Editing an antibody against a TRAM domain protein

We start with an antibody Fv modelled against a TRAM domain-containing protein from Natrialbaceae, sitting mainly over one long target loop. Every structure and verdict here comes from computation, and none from measurement.

Here is the target: MTELTIPRDAGTEEASALVKEHVAVGDKVEIREADRTGGDDVAMTGEVTGIEPGYLELDGQSPKNGSPRYDEIRTVTRVDAETGGH

And here is the starting design: VH: QVQLVQSGAEVRKPGASVTVSCKTSGYNSDKHAIVWVRQAPGQGLEWMGVISPSGTLTYFAQKFKGRVTLTRDTSTSTVFMELSSLRSDDTAIYYCARMPNEPDDYANEDLGPFWGQGTLVTVSS VL: DIVMTQSPLSLPVTPGEAASISCRSSQSLLDKKGYNQLDWYLQKPGQSPQLLIYLASNRYTGVPHRFSGSGSGTEFTLKISRVEAEDVGVYYCMQDYFRYTFGQGTKVEIK

Backbone model:
């Protein structure tokens, strides 16, 4: 199972716990934000470099520079390493 | 010293696309995210999006999703911002910036923030 | 998105007077590590923005002591104790708690 879907009603603590069980530092992941109003989908990819109290660190970045906070995550998919992927 | 140097002014017609480049140099220039901000004439600053050091992590303001693309060429230390389906209200000065990543970064002058000089993009028929 | 609201939008001042600019966010900018993710920028005429205050209350390197920031959570204030002619420009608050959002700007000018 490579994809985690976070329940829509999950709070930050539940989302954090689910993510921490699903990924490890060094994993390459795709993150999607659930559409709350229809049609919108935010996808990002990166390497997990830290599992912080409030956010999943991707590529060494803080939340302002792209790393998602746990309450913004709808799905986390572990992906195989790929060349040229964005 | 860290520098961000942007490409020159552009003129486009509505419906076209434009690409603005941002070349970074200086200490650890390839190790930081690049943020894009624009400013229409007489208007405030508006964040557009961000691209990670490797270029694999990008996120865009909702207003620009589907129209803006950020790419990064690490061999030339250059980030590219492409804005498509241009409209007259896309006329603005476009800035790239290198922002501090962590709270402690602000105490180190080498870690920013650093801003490009701005690039005027004019969209007119 | 986090909405940032500045007040006032225009601030004519006499040199030597104090100035105060407020910034309100639509949600708290206080992170779990105790940092208020709020910066203040000045854009002088014809220039790129320059950082004045980071993390609500810290002066950036080289910024004169007449500039100070305060506030926490959703309400923040920039104060200039004695405005000088070189302080004219547009002041922006910016949140970086979740990506980036700027306030509308406050134009400070000599009257």

Numbering runs sequentially along each chain. Heavy-chain Ala33 and Val50 rest against target Asn65, while heavy-chain Asn101 hydrogen-bonds along the same loop. Heavy-chain Leu57 lies among target Met44, Leu58, Gln61 and Gly66. Light-chain Asp96 forms a salt bridge with target Lys64, and light-chain Tyr97 leans on target Arg69. Each design is made from the best so far, which I call the template.

On the matter of light-chain R99L, predicted binding improves. In CDR-L3, Arg99 only grazes target Pro63, Lys64 and Glu72, whereas leucine makes backbone-to-backbone hydrogen bonds with the first two. Light-chain Lys33 also gains a salt bridge to target Glu52. The benefit may lie in how the loop settles, more than in leucine's side chain. This becomes the template.

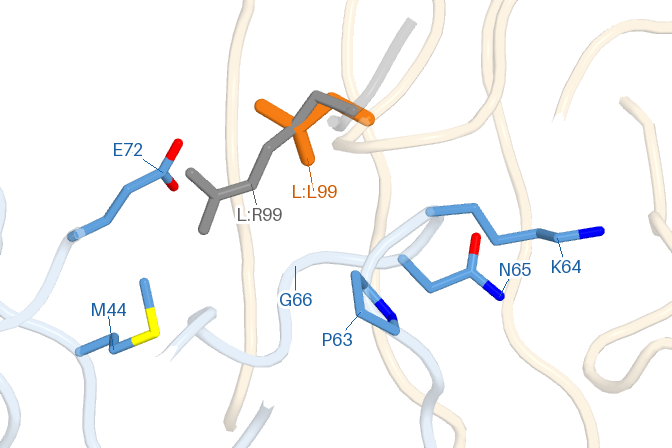
Light-chain R99L near target Pro63, Lys64 and Glu72, with the old side chain gray, the new one orange and target residues blue. These views use one predicted model apiece and draw its polar contacts as dashes; the discussion ignores those that don't recur across predictions.

My guess from the model is that heavy-chain V35I leaves binding about unchanged. Both side chains at this CDR-H1 position hardly reach target Asn65, so the extra carbon seems to have little to do. We keep valine.

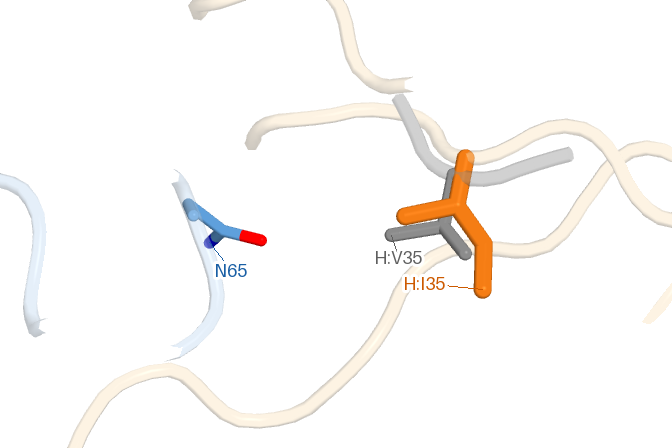
Heavy-chain V35I beside target Asn65.

Heavy-chain P100F + light-chain Y100F is flagged for a large predicted loss. In the template, the CDR-H3 proline's backbone hydrogen-bonds to target Lys64, and the CDR-L3 tyrosine touches that lysine and hydrogen-bonds to target Asn65. The variant cannot be placed reliably. Either an altered loop shape or the missing hydroxyl could be responsible.

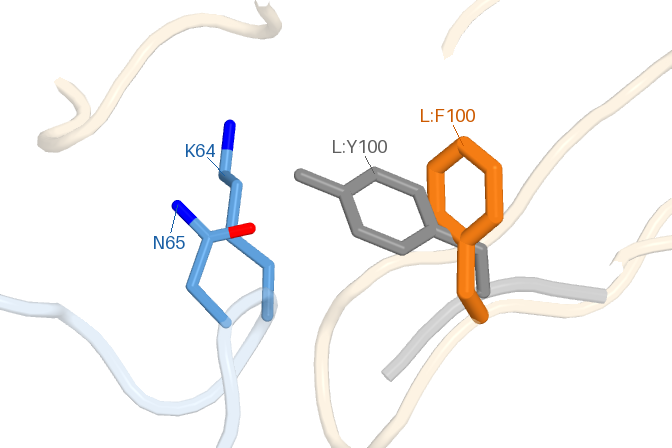
Light-chain Y100F laid onto the template's pose, near target Lys64 and Asn65.

What happens to predicted binding with heavy-chain N101G is that it drops sharply. This CDR-H3 asparagine hydrogen-bonds to target Gly60 and Ser62 and lies against target Gln61. With glycine, no dependable pose emerges, plausibly because the polar side chain is gone and the loop is more flexible.

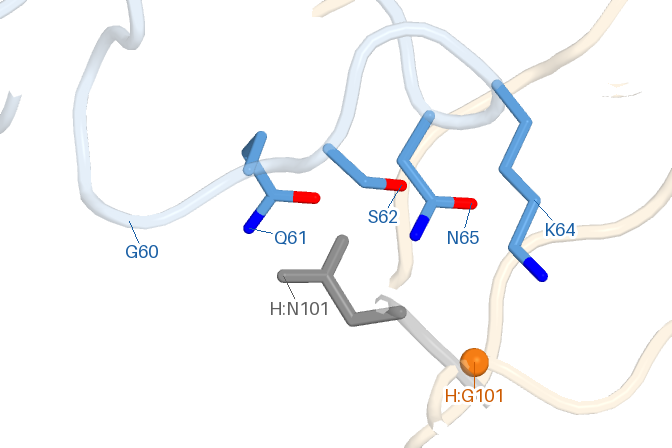
Heavy-chain N101G with target Gly60, Gln61 and Ser62.

As for light-chain F98G, modelled binding improves. The CDR-L3 ring rests on target Pro63 and Gly66, while glycine only brushes that proline, and heavy-chain Tyr59 loses a hydrogen bond to target Glu33. These contacts do not explain the gain, though a freer backbone might. The template now carries light-chain Gly98 and Leu99.

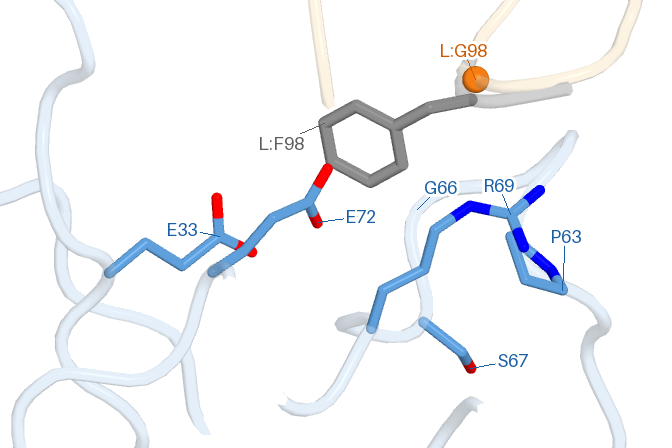
Light-chain F98G near target Pro63 and Gly66.

My expectation from the model is that heavy-chain S52H + T56R greatly weakens binding. In CDR-H2, Ser52 skims target Asp59 and Thr56 hydrogen-bonds to it. Arginine might seem a natural partner for that acid, yet the pair yields no trustworthy pose. Crowding is possible, but I cannot assign it to either edit.

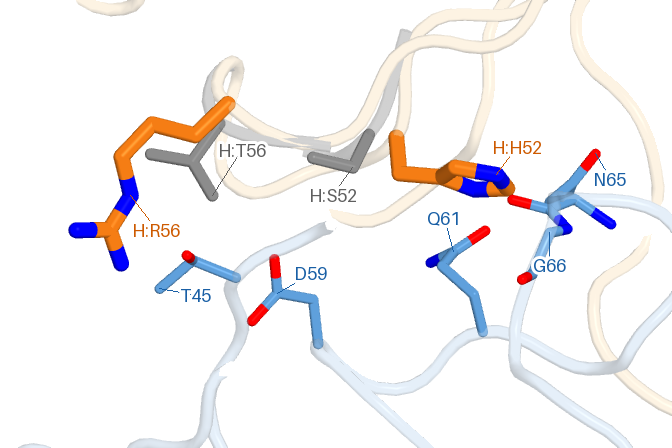
Heavy-chain S52H + T56R laid onto the template's pose, near target Thr45, Asp59 and Gln61.

Light-chain Y97Q comes back with predicted affinity far down. Tyr97 lies against target Arg69 and hydrogen-bonds to it through the backbone, while the glutamine variant has no convincing placement. An aromatic ring probably offers the arginine a broad surface that a flexible amide cannot.

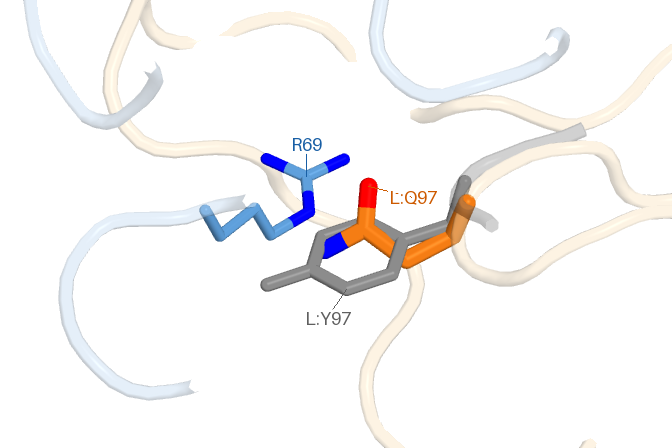
Light-chain Y97Q laid onto the template's pose, beside target Arg69.

What happens with heavy-chain V50S + light-chain Y97F is that predicted binding goes down. Phenylalanine preserves both interactions with target Arg69, while serine in CDR-H2 gives up most of valine's contact with target Asn65. That points toward the serine, although the edits are not tested separately. Neither is kept.

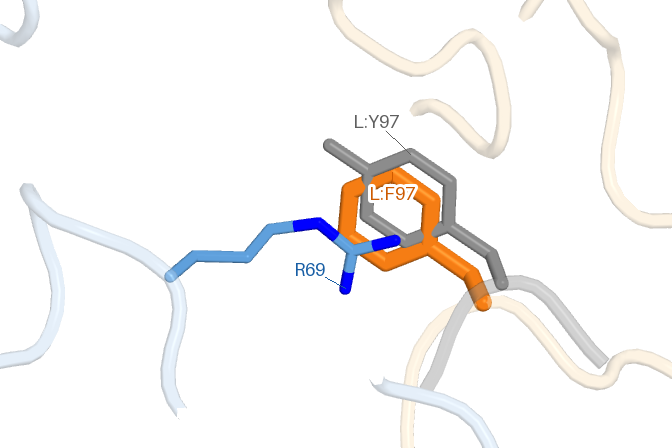
Light-chain Y97F beside target Arg69.

On the matter of heavy-chain L57K, computed binding suffers badly. This CDR-H2 leucine nestles against target Met44, and with lysine the model cannot settle on a complex. A charge is likely a poor substitute in this hydrophobic contact.

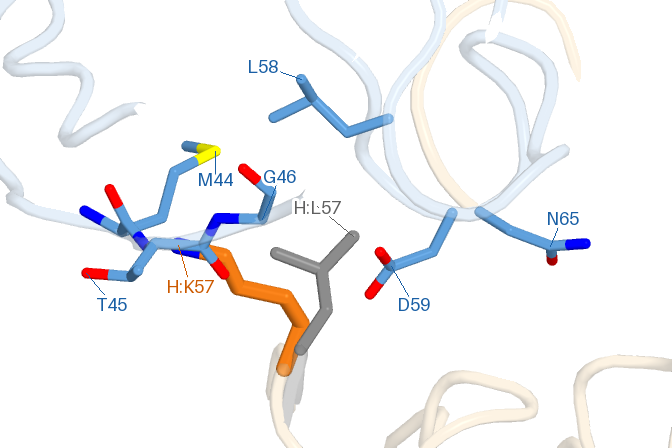
Heavy-chain L57K laid onto the template's pose, near target Met44 and Leu58.

My reading of the prediction is that heavy-chain S54K + light-chain L99R strengthens binding. In CDR-H2, serine scarcely reaches target Asp59, but the longer, positive lysine forms a salt bridge with it. The pose shifts. Where leucine paired its backbone with target Pro63 and Lys64, the restored arginine hydrogen-bonds to the backbone of target Pro63 and Ser67 and forms a salt bridge with target Glu72, despite lying against the positive target Arg69. Heavy-chain Thr56 gains a hydrogen bond to the backbone of target Thr45, while heavy-chain Asn101 loses some of its bonds.

So an arginine that did little at the start is well engaged in this new setting. Both salt bridges plausibly help, and we cannot divide the credit. Both edits join light-chain Gly98 in the template.

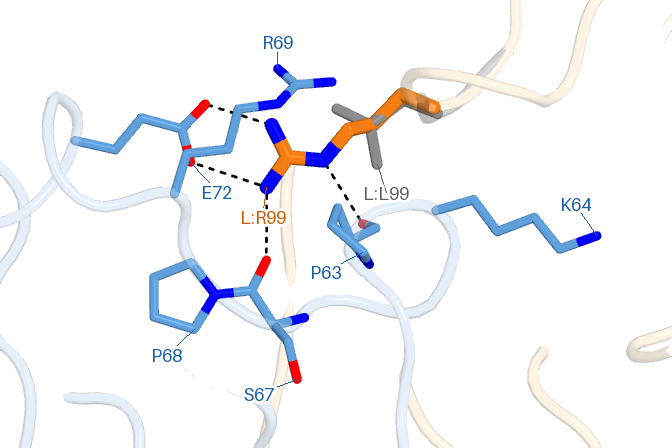
Light-chain L99R near target Pro63, Ser67, Arg69 and Glu72, with the old binder laid onto the new pose.

Heavy-chain P53T + P100D registers a steep fall in predicted affinity. Pro53 in CDR-H2 rests on target Gln61, which threonine hardly meets. Aspartate loses Pro100's backbone hydrogen bond to target Lys64 and makes no salt bridge in return, and heavy-chain Asn101 loses its bond to target Asn65. One or both prolines may hold their loops in shape.

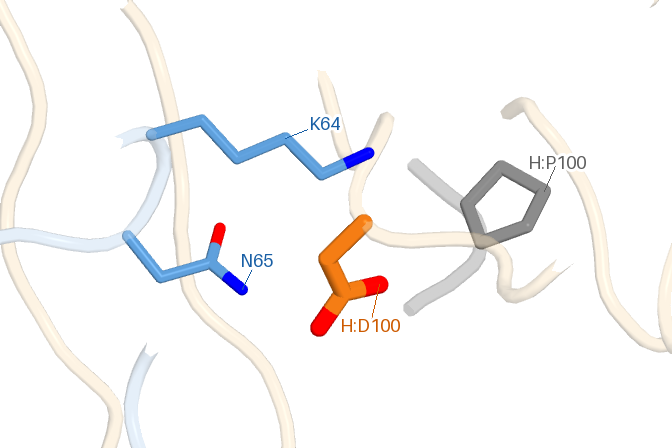
Heavy-chain P100D near target Lys64 and Asn65.

What happens to modelled binding with heavy-chain V50W + S52L is that it plunges. Val50 fits against target Lys64 and Asn65, and Ser52 just reaches target Gln61 and Asn65. The larger pair gives no reliable pose, which suggests limited room against this loop.

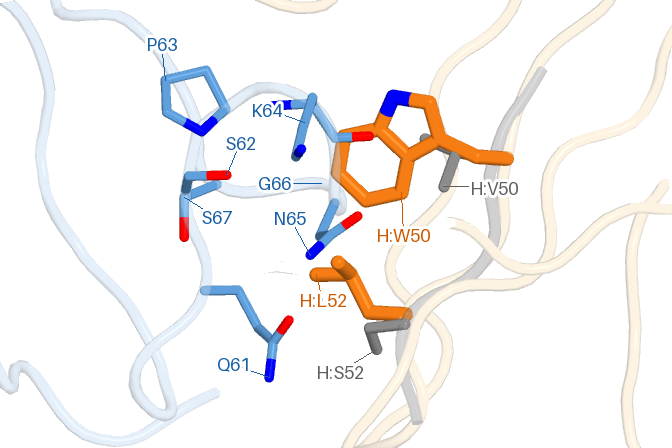
Heavy-chain V50W + S52L laid onto the template's pose, near target Gln61, Lys64 and Asn65.

Turning to heavy-chain T58D, predicted binding suffers greatly. This CDR-H2 threonine only skirts target Met44 and Gly66, and aspartate only the methionine, so direct contacts explain little. The harm may be indirect: the pose shifts, parting heavy-chain Val50 from target Lys64 and costing light-chain Arg99 its packing against target Pro63, although other contacts form.

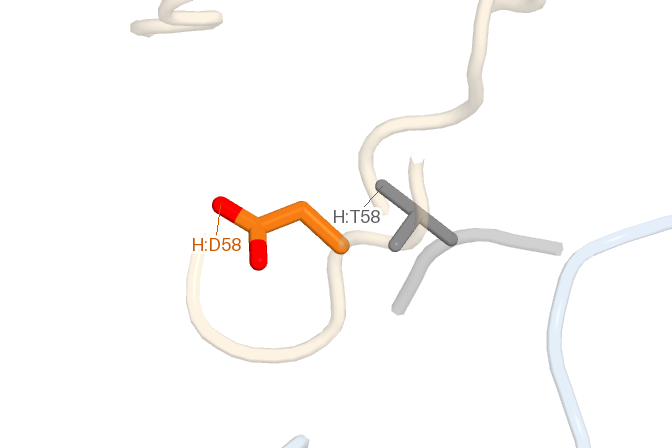
Heavy-chain T58D, with no target residue close enough to draw.

My guess, going by the computation, is that heavy-chain S52N weakens binding severely. Asparagine turns serine's glancing contact with target Gln61 into a closer one, and light-chain Tyr100 gains a hydrogen bond to target Asn65, but heavy-chain Val50 comes away from target Lys64. That hardly accounts for so large a loss. Perhaps this position needs to stay small.

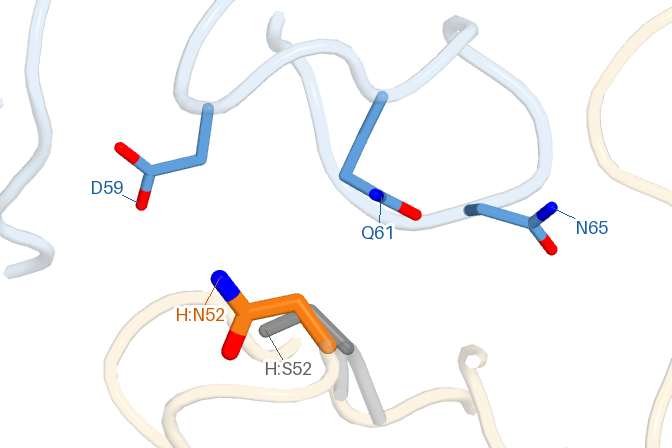
Heavy-chain S52N near target Asp59, Gln61 and Asn65.

For heavy-chain K54A + light-chain R99N, the predicted affinity is marked sharply down. The short, neutral replacements lose the salt bridges to target Asp59 and Glu72. Asparagine also lacks arginine's bonds to the target backbone, merely grazing target Lys64 and Arg69 as the pose moves. This supports the value of the two positive residues without separating them.

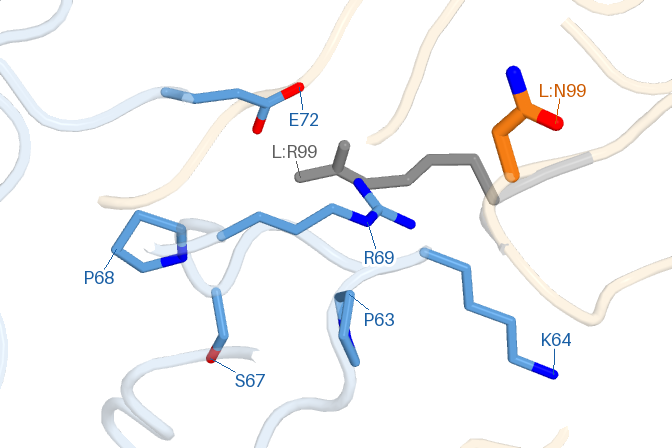
Light-chain R99N near target Pro63, Lys64, Arg69 and Glu72.

What happens with heavy-chain T56D is that expected binding falls a long way. Threonine hydrogen-bonds to the backbone of target Thr45. Aspartate still bonds to that residue through its own backbone, but brings a negative charge close to target Asp59. The pose shifts and heavy-chain Lys54 loses its salt bridge, so repulsion is a likely cause. The template stands.

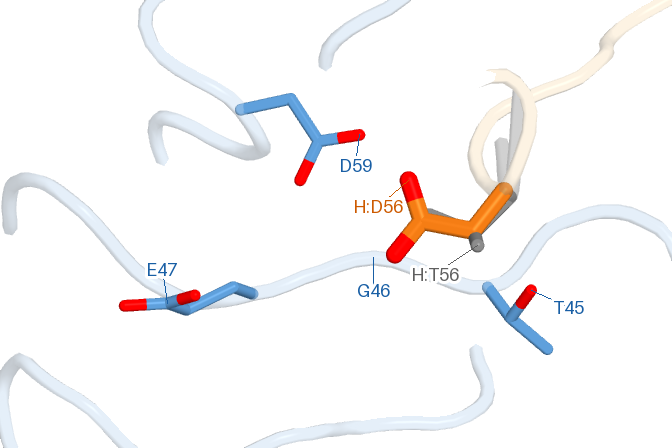
Heavy-chain T56D near target Thr45 and Asp59, with the old binder laid onto the new pose.

The best design overall is therefore heavy-chain S54K + light-chain F98G, with light-chain Arg99 back as it began. Its modelled interface is confident, and it is predicted to bind far better than the starting design.

Here is its sequence: VH: QVQLVQSGAEVRKPGASVTVSCKTSGYNSDKHAIVWVRQAPGQGLEWMGVISPKGTLTYFAQKFKGRVTLTRDTSTSTVFMELSSLRSDDTAIYYCARMPNEPDDYANEDLGPFWGQGTLVTVSS VL: DIVMTQSPLSLPVTPGEAASISCRSSQSLLDKKGYNQLDWYLQKPGQSPQLLIYLASNRYTGVPHRFSGSGSGTEFTLKISRVEAEDVGVYYCMQDYGRYTFGQGTKVEIK

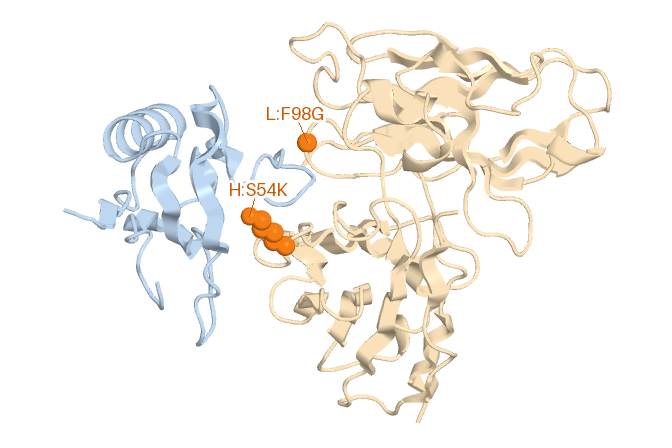
The whole final complex, target pale blue and binder pale orange, with side chains that differ from the start as orange spheres.

So what does this target want? The predictions favor complementary charges in particular places: heavy-chain Lys54 for target Asp59, light-chain Arg99 for target Glu72, and light-chain Asp96, never edited here, for target Lys64. That arginine is favored in the company of light-chain Gly98 and heavy-chain Lys54, whereas leucine does better in the starting setting. They also favor hydrophobic heavy-chain Leu57 against target Met44, an aromatic ring at light-chain 97 against target Arg69, and polar heavy-chain Asn101 along the target loop. On evidence from paired edits only, they favor keeping heavy-chain Val50, Pro53 and Pro100 and light-chain Tyr100.

They argue against acids at heavy-chain 56 and 58, lysine at heavy-chain 57, and enlarging heavy-chain Ser52. In these models, even a residue that hardly meets the target can be costly to change.